# Designing a minibinder against a phage tail tube protein

A phenylalanine stands out from one strand of the target, offering its ring to a binder alongside a nearby tyrosine. The target is a phage major tail tube protein from Aliarcobacter, possibly just one domain of it, and the binder is a helical miniprotein of 85 residues.

Target sequence: MQNIKGHVNNHVTLYIEGMGFLGVGTFKTPDLVWKKAKFTGAAGEYERVYGAVEQLKASATIEVTNPIIYSSFANMDNASLTFATAINKENQDVTAERNVIKGSFDIKIDERKNGEIYKISLELSPQYWFQEVGGIPQVEIDMLGNIVKVQGRDILEKTRKALELF

Starting binder sequence: SYESSIATLREQRQGARNDLANPDQFDRLSRDDRRIFKRMLRHELRQARRLYRAAPPDGEQGREIRRLYREVRRNIRRVIRLLAQ

Co-folded model of the target and the binder:
Amino acid sequence: MQNIKGHVNNHVTLYIEGMGFLGVGTFKTPDLVWKKAKFTGAAGEYERVYGAVEQLKASATIEVTNPIIYSSFANMDNASLTFATAINKENQDVTAERNVIKGSFDIKIDERKNGEIYKISLELSPQYWFQEVGGIPQVEIDMLGNIVKVQGRDILEKTRKALELF
Amino acid sequence: SYESSIATLREQRQGARNDLANPDQFDRLSRDDRRIFKRMLRHELRQARRLYRAAPPDGEQGREIRRLYREVRRNIRRVIRLLAQ
């Protein structure tokens, strides 16, 4: 099982459940990094992926277009954030990438104009990450629900089903 | 739970109210951004409709879910219309 490096979406819209549309900016998706353990075999040490993932991290920089909602924004501890972008292919239909992040985050105010917040940075620690491209799920990770799905493969399915049988 | 449904619909209502409180913000969005946001709003409408269809036929919780759904639907449709301009 190989790691999957995150990528940067240079133009995203940000929507937050309960707050509405916040603005546009950039978004860096999480890296998908498998936890590994060392084991001793007959020929020596080896590393093995055991189905868990390292802590997810994501980040964004957002130009705020609706400053009215910022005062509510700072009190959100467990928000559902949706980052959406068009993947523009030359002379083809626009494909949408959607990332849904649930979890904790830190906010930095990068720029103010006339006392109003115009630019913020977000540092995200997702407990849930869902990604779809063109309506097709690519990633779904729920750290609390023990779900790890990558490109349609449910990596923890056997573990969850074994626990449910008890 | 019905309490969870009510909470979700109240959050959707507040999000749409905030969107409508500053409609001029949408004038700065590109055609592609508008289309993507409209798609997200239609996803929220489908979620709201699922909660509405699952609501109990009687009782205070059912009445609240149906009242909230009507408000959510009306307000989200208004945002979609603004995005189509």

Every structure here is computed, and every gain or loss is a model's estimate of the interface, with nothing measured. Substitutions are always in the binder. Each variant is built on the best design so far, called the reference, and compared with it.

## F26I

In binder helix 2, F26 only grazes that phenylalanine, the target's F21. Can a branched isoleucine take its place?

The modelled interface deteriorates sharply, and the variant has no reliable placement on the target. Such a light contact does not explain so large a loss; the ring may also support the binder's own fold. The starting design remains the reference.

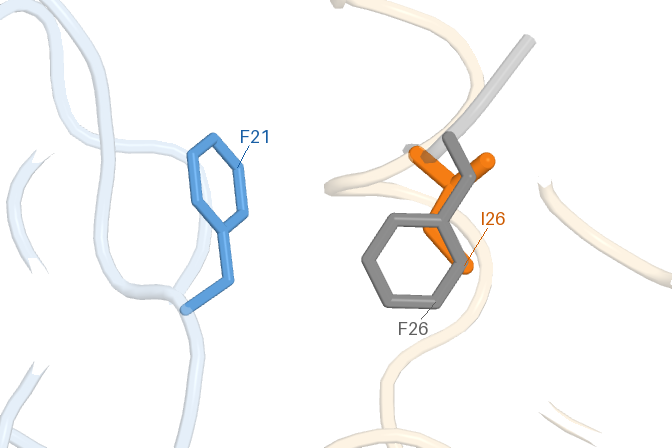
F26I beside target F21, with the old side chain in gray, the new one in orange and target residues in blue. Only one of the repeated predictions is pictured each time, with dashes for its possible hydrogen bonds; the discussion ignores those that don't recur across predictions.

## I36F

I36, in binder helix 3, rests on the target strand at A84, T85 and A86. What happens with a phenylalanine here?

This is a much poorer predicted binder, with no dependable pose, and I36 stays. The ring is probably too bulky where the helix lies close against the strand.

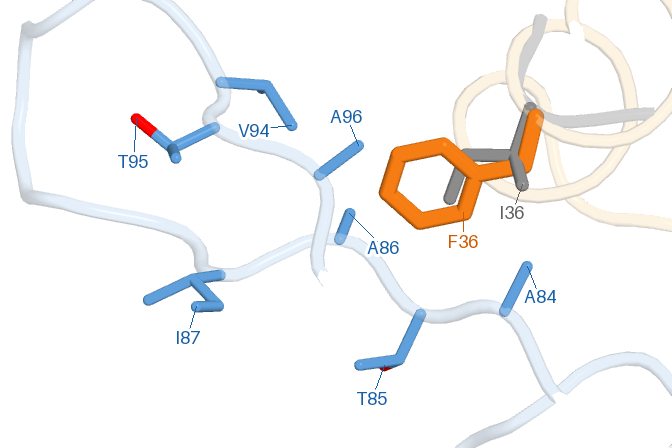
I36F, overlaid on the earlier design's pose, with target A84 to I87 and V94 to A96.

## N22D and S30D

Both positions lie in binder loops. N22 brushes target T65 through I68, and S30 brushes target H11. How does a pair of aspartates fare?

The modelled interface deteriorates badly, leaving the pose uncertain, and neither is kept. Aspartate lacks asparagine's hydrogen-bond donor, and charge can be costly to bury, but either substitution could be responsible.

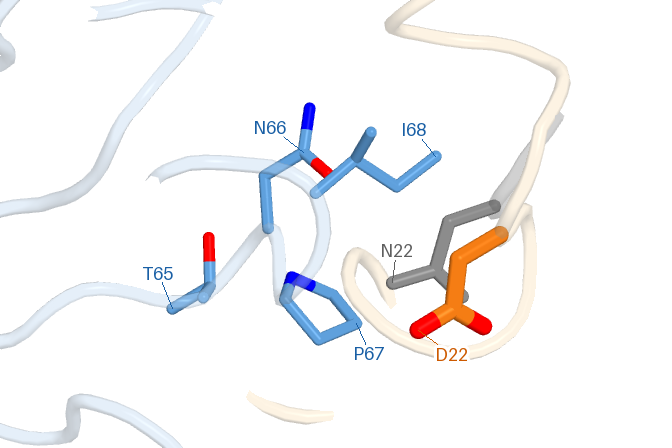
N22D beside target T65, N66, P67 and I68.

## A21N

A21, in binder helix 1, has no lasting contact with the target. Does a larger, polar asparagine make a difference?

Predicted binding is essentially unchanged. The asparagine finds no steady partner either, which likely explains the indifference, and the reference keeps its alanine.

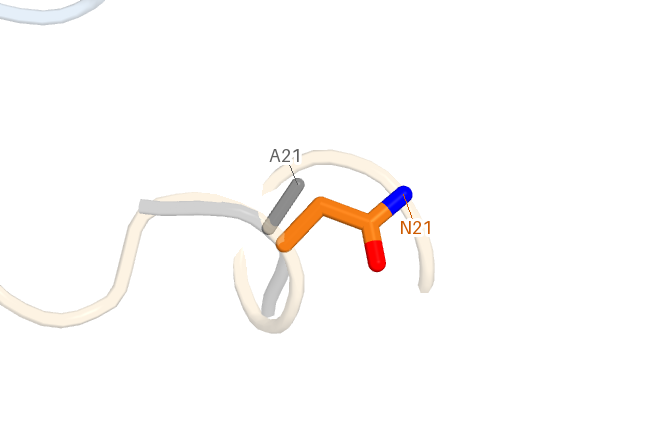
A21N, with no target residue near enough to be drawn.

## Q25N

Q25, in binder helix 2, hydrogen-bonds to target T65 and lies against T65 and N66. Can the same amide serve on a side chain one carbon shorter?

The variant is a far poorer predicted binder and cannot be docked with confidence. Glutamine's reach may be needed to bring the amide to T65, so Q25 is retained.

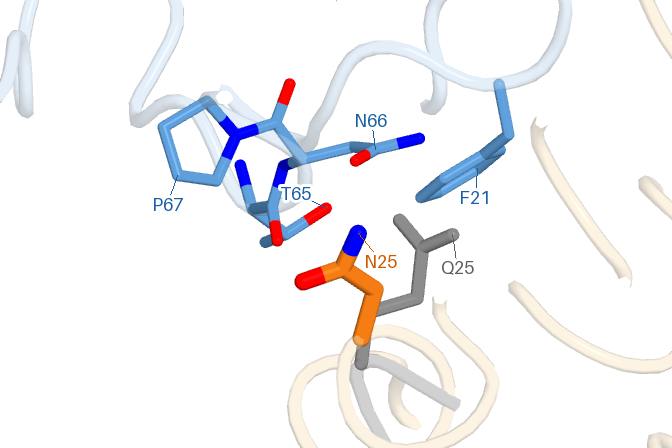
Q25N, overlaid on the earlier design's pose, with target F21, T65, N66 and P67.

## F26V

What if binder F26, at the edge of target F21, shrinks to valine?

The modelled interface deteriorates, though less severely than with isoleucine, and again no pose is trustworthy. Neither branched side chain seems able to replace the flat ring, and the reference stands.

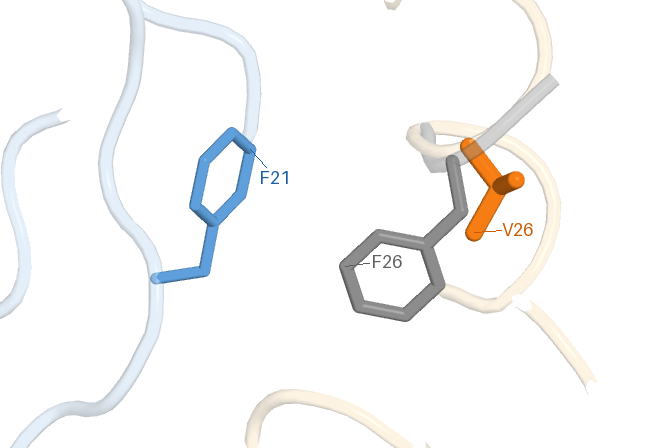
F26V beside target F21.

## Q25F and F37L

Binder Q25 bonds to target T65, while F37 in helix 3 nestles against target Y15 and F21. What comes of adding a ring at the first position and removing one at the second?

Predicted binding falls steeply, no convincing pose emerges, and the pair is dropped. Phenylalanine cannot make glutamine's hydrogen bond, and leucine offers less surface to the target's rings. Their separate costs are unknown.

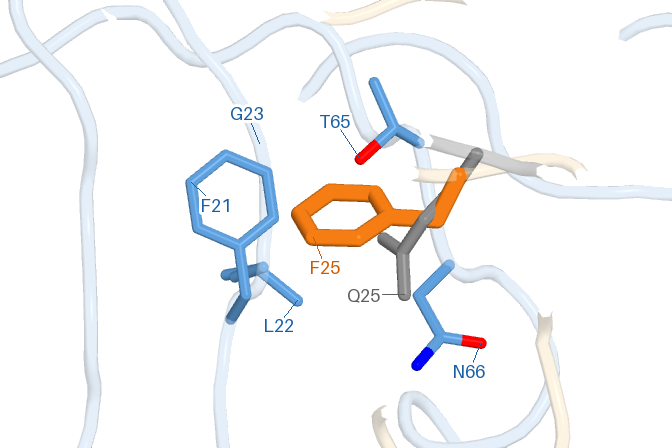
Q25F, overlaid on the earlier design's pose, with target F21, L22, G23, T65 and N66.

## F37W

Does tryptophan suit the place that binder F37 occupies against target Y15 and F21?

It gives a poorer predicted binder with an unresolved pose. Together with the leucine variant, this hints at a space sized for phenylalanine, which stays.

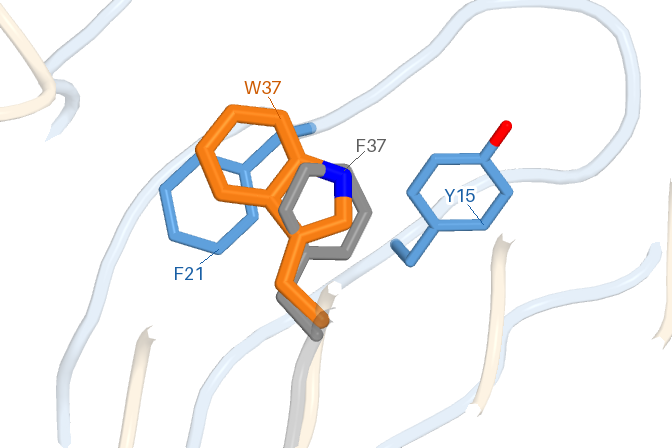
F37W with target Y15 and F21.

## F26M

Methionine is long, flexible and unbranched. Can it stand in for binder F26 where it skims target F21?

The modelled interface deteriorates heavily and the binder's placement is in doubt, so F26 remains. Hydrophobic character alone appears insufficient at this position.

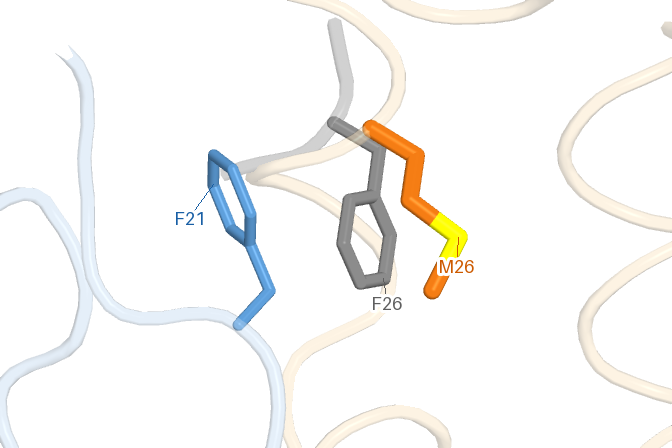
F26M beside target F21.

## E11K and M40I

E11, in binder helix 1, touches target G18 and sits near the like charge of target E17. M40, in helix 3, covers target Y15, T82 and A84. What do lysine and isoleucine do together?

The modelled interface improves greatly, and this variant becomes the reference. K11 lies against both E17 and G18, while I40 keeps Y15 and T82 but lets go of A84. Relief of charge repulsion is a plausible cause, although no salt bridge appears. The more rigid isoleucine may help too, and neither can be credited alone.

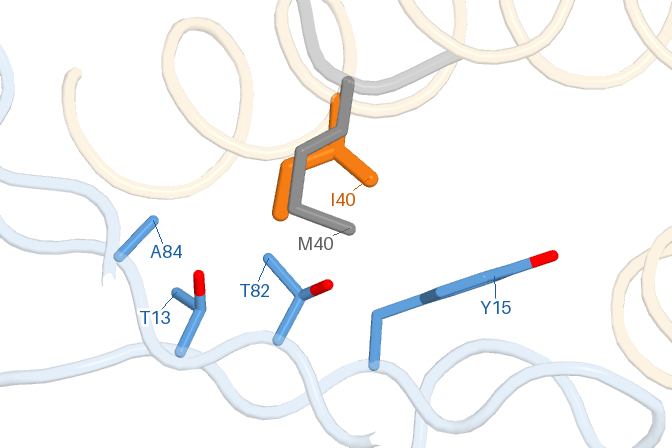
M40I with target T13, Y15, T82 and A84.

## G15A

G15, in binder helix 1, makes only glancing contact with target G18, M19 and G20. What does a methyl group change?

The result is a better predicted binder and the new reference. A15 settles onto G18 and M19, although binder E44 loses its hydrogen bond to target Y15. The methyl probably fills a small gap, and alanine also favors a helix more than glycine does.

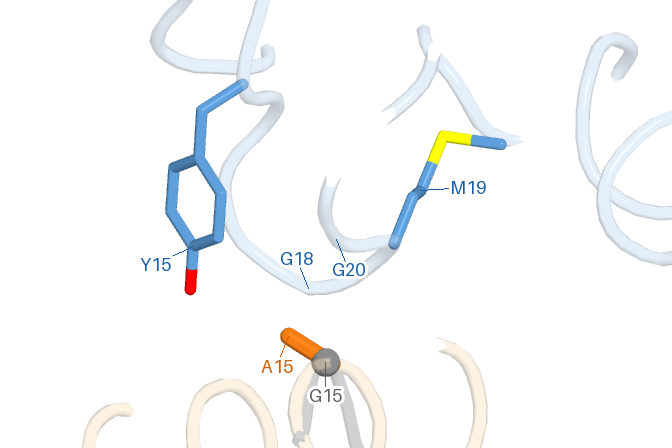
G15A with target Y15, G18, M19 and G20.

## D19E and F26Y

Binder D19, in helix 1, hydrogen-bonds to the backbone of target F21, and in this reference binder F26 sits firmly against F21. Is there room for a longer acid and an added hydroxyl?

The modelled interface deteriorates markedly, and both are discarded. E19 keeps the backbone bond and adds contact with target G20 and F21, but Y26 only skims F21. Binder R28 gains a salt bridge to target E63 and contact with T65. The loosened ring contact would fit the sensitivity of position 26, but the extra length of E19 could also be responsible.

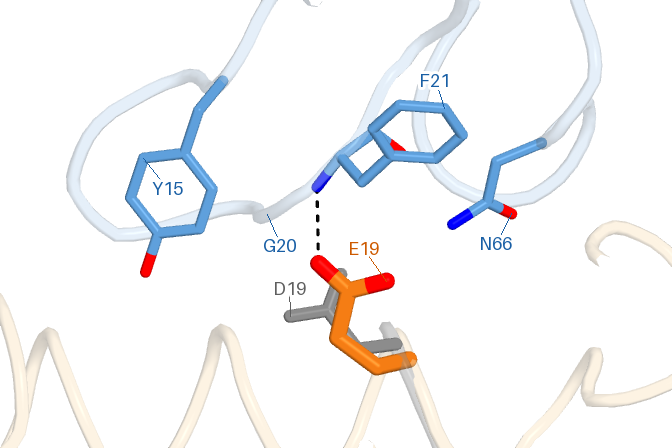
D19E with target Y15, G20, F21 and N66.

## A15D

Binder A15 fits against target G18 and M19. How does aspartate behave in that spot?

Predicted binding drops a long way, with no credible pose, and alanine stays. A space that welcomes a methyl is probably too tight for a carboxylate, and nearby target E17 may repel it.

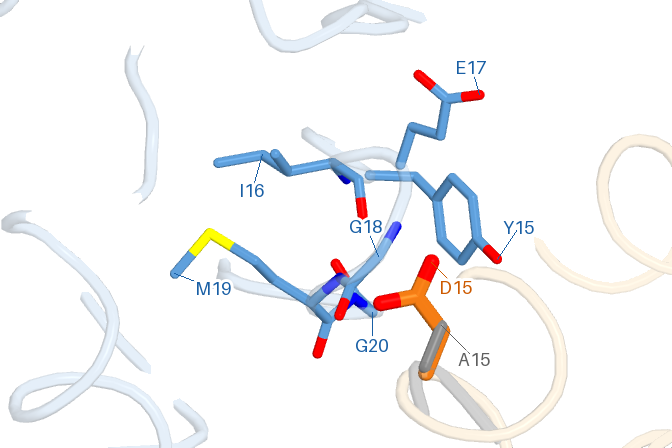
A15D, overlaid on the earlier design's pose, with target Y15 through G20.

## D32F and D33R

In binder helix 3, D32 forms a salt bridge with target K89, and D33 hydrogen-bonds to target H11 while touching T13. What follows when a ring and a positive charge replace these acids?

The variant is a poorer predicted binder and is set aside. F32 moves onto target H11 and A86, and R33 onto target V24. Elsewhere, binder Q25 meets target F21, binder R39 meets target A96, and binder H43 hydrogen-bonds to target R98. These gains apparently cannot offset giving up the acids, though the pair leaves open which matters more.

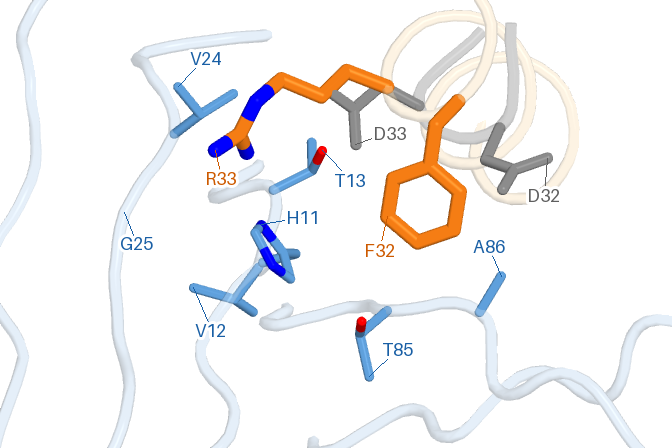
D32F and D33R with target H11, V12, T13, V24, G25, T85 and A86.

## D33E

Binder D33 bonds to target H11 and touches T13. What if it keeps its charge and grows by one carbon?

The modelled interface improves, making this the reference. E33 gives up the H11 bond, stays on T13 and reaches target V24. That bond thus seems dispensable. Since arginine also reached V24 in a poorer variant, the benefit may lie in extra reach with both acids preserved.

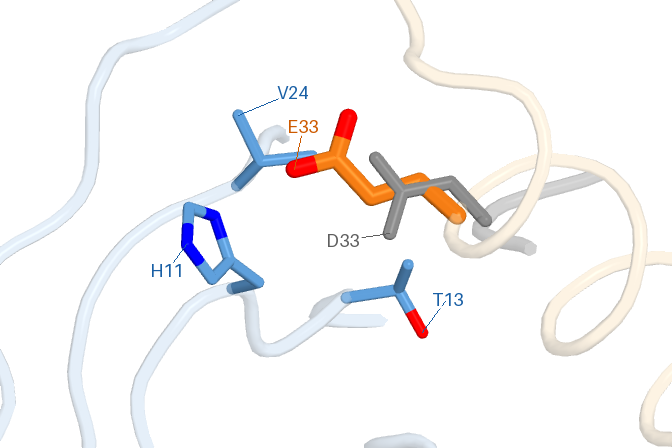
D33E with target H11, T13 and V24.

## K11Y

Binder K11 lies along target E17 and G18. Can a neutral tyrosine ring do the same job?

This is a far poorer predicted binder, so lysine is kept. Y11 touches G18 but not E17, and binder A15 loses a contact with target Y15, while binder D32 gains one with target A86. Tyrosine avoids charge repulsion just as lysine does, so lysine's positive charge or slender shape probably contributes something of its own.

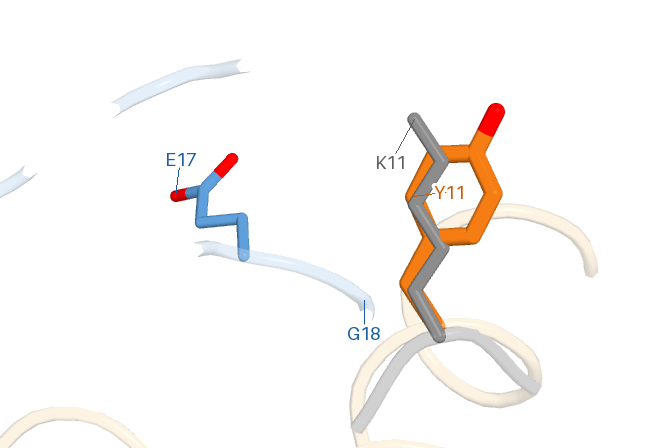
K11Y with target E17 and G18.

## What the predictions favor

The best design carries E11K, G15A, D33E and M40I. It is a far better predicted binder than the start, and its interface is modelled with confidence.

Final binder sequence: SYESSIATLRKQRQAARNDLANPDQFDRLSRDERRIFKRILRHELRQARRLYRAAPPDGEQGREIRRLYREVRRNIRRVIRLLAQ

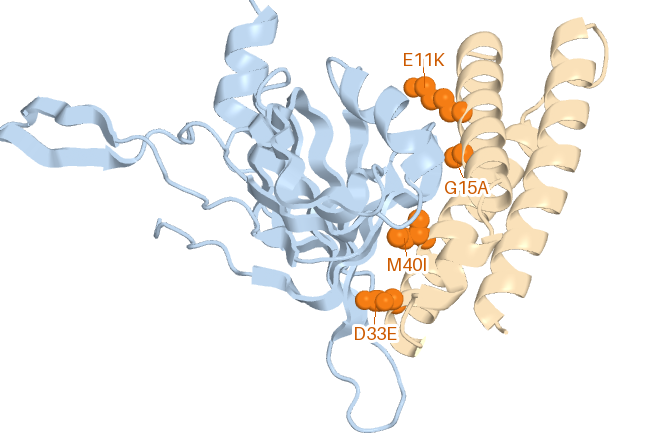
The whole final complex, with the target in pale blue, the binder in pale orange and the side chains that differ from the start as orange spheres.

The target's Y15 and F21 form an aromatic center that calls for closely fitted hydrophobic partners. The predictions favor phenylalanine at binder positions 26 and 37, with I40 over target Y15 and T82, although I40 is tested only alongside K11. Next door, the target's A84 to A86 strand prefers isoleucine to a ring at binder position 36.

Along the target's E17 to M19 stretch, the favored partners are lysine at binder position 11 and a small alanine at 15. Binder N18 and D19 hydrogen-bond to the backbone of target M19 and F21, while binder N22 and Q25 bond to the target's T65 and N66 loop. On helix 3, binder D32 pairs with target K89, and the longer acid E33 spans target T13 and V24.

The predictions argue against aliphatic replacements for binder F26, extra bulk at 36 or 37, a shortened side chain at 25, tyrosine at 11 and aspartate at 15. New contacts alone are no guide, since some poorer variants gain them too. This target appears to reward side chains matched closely in size, reach and charge.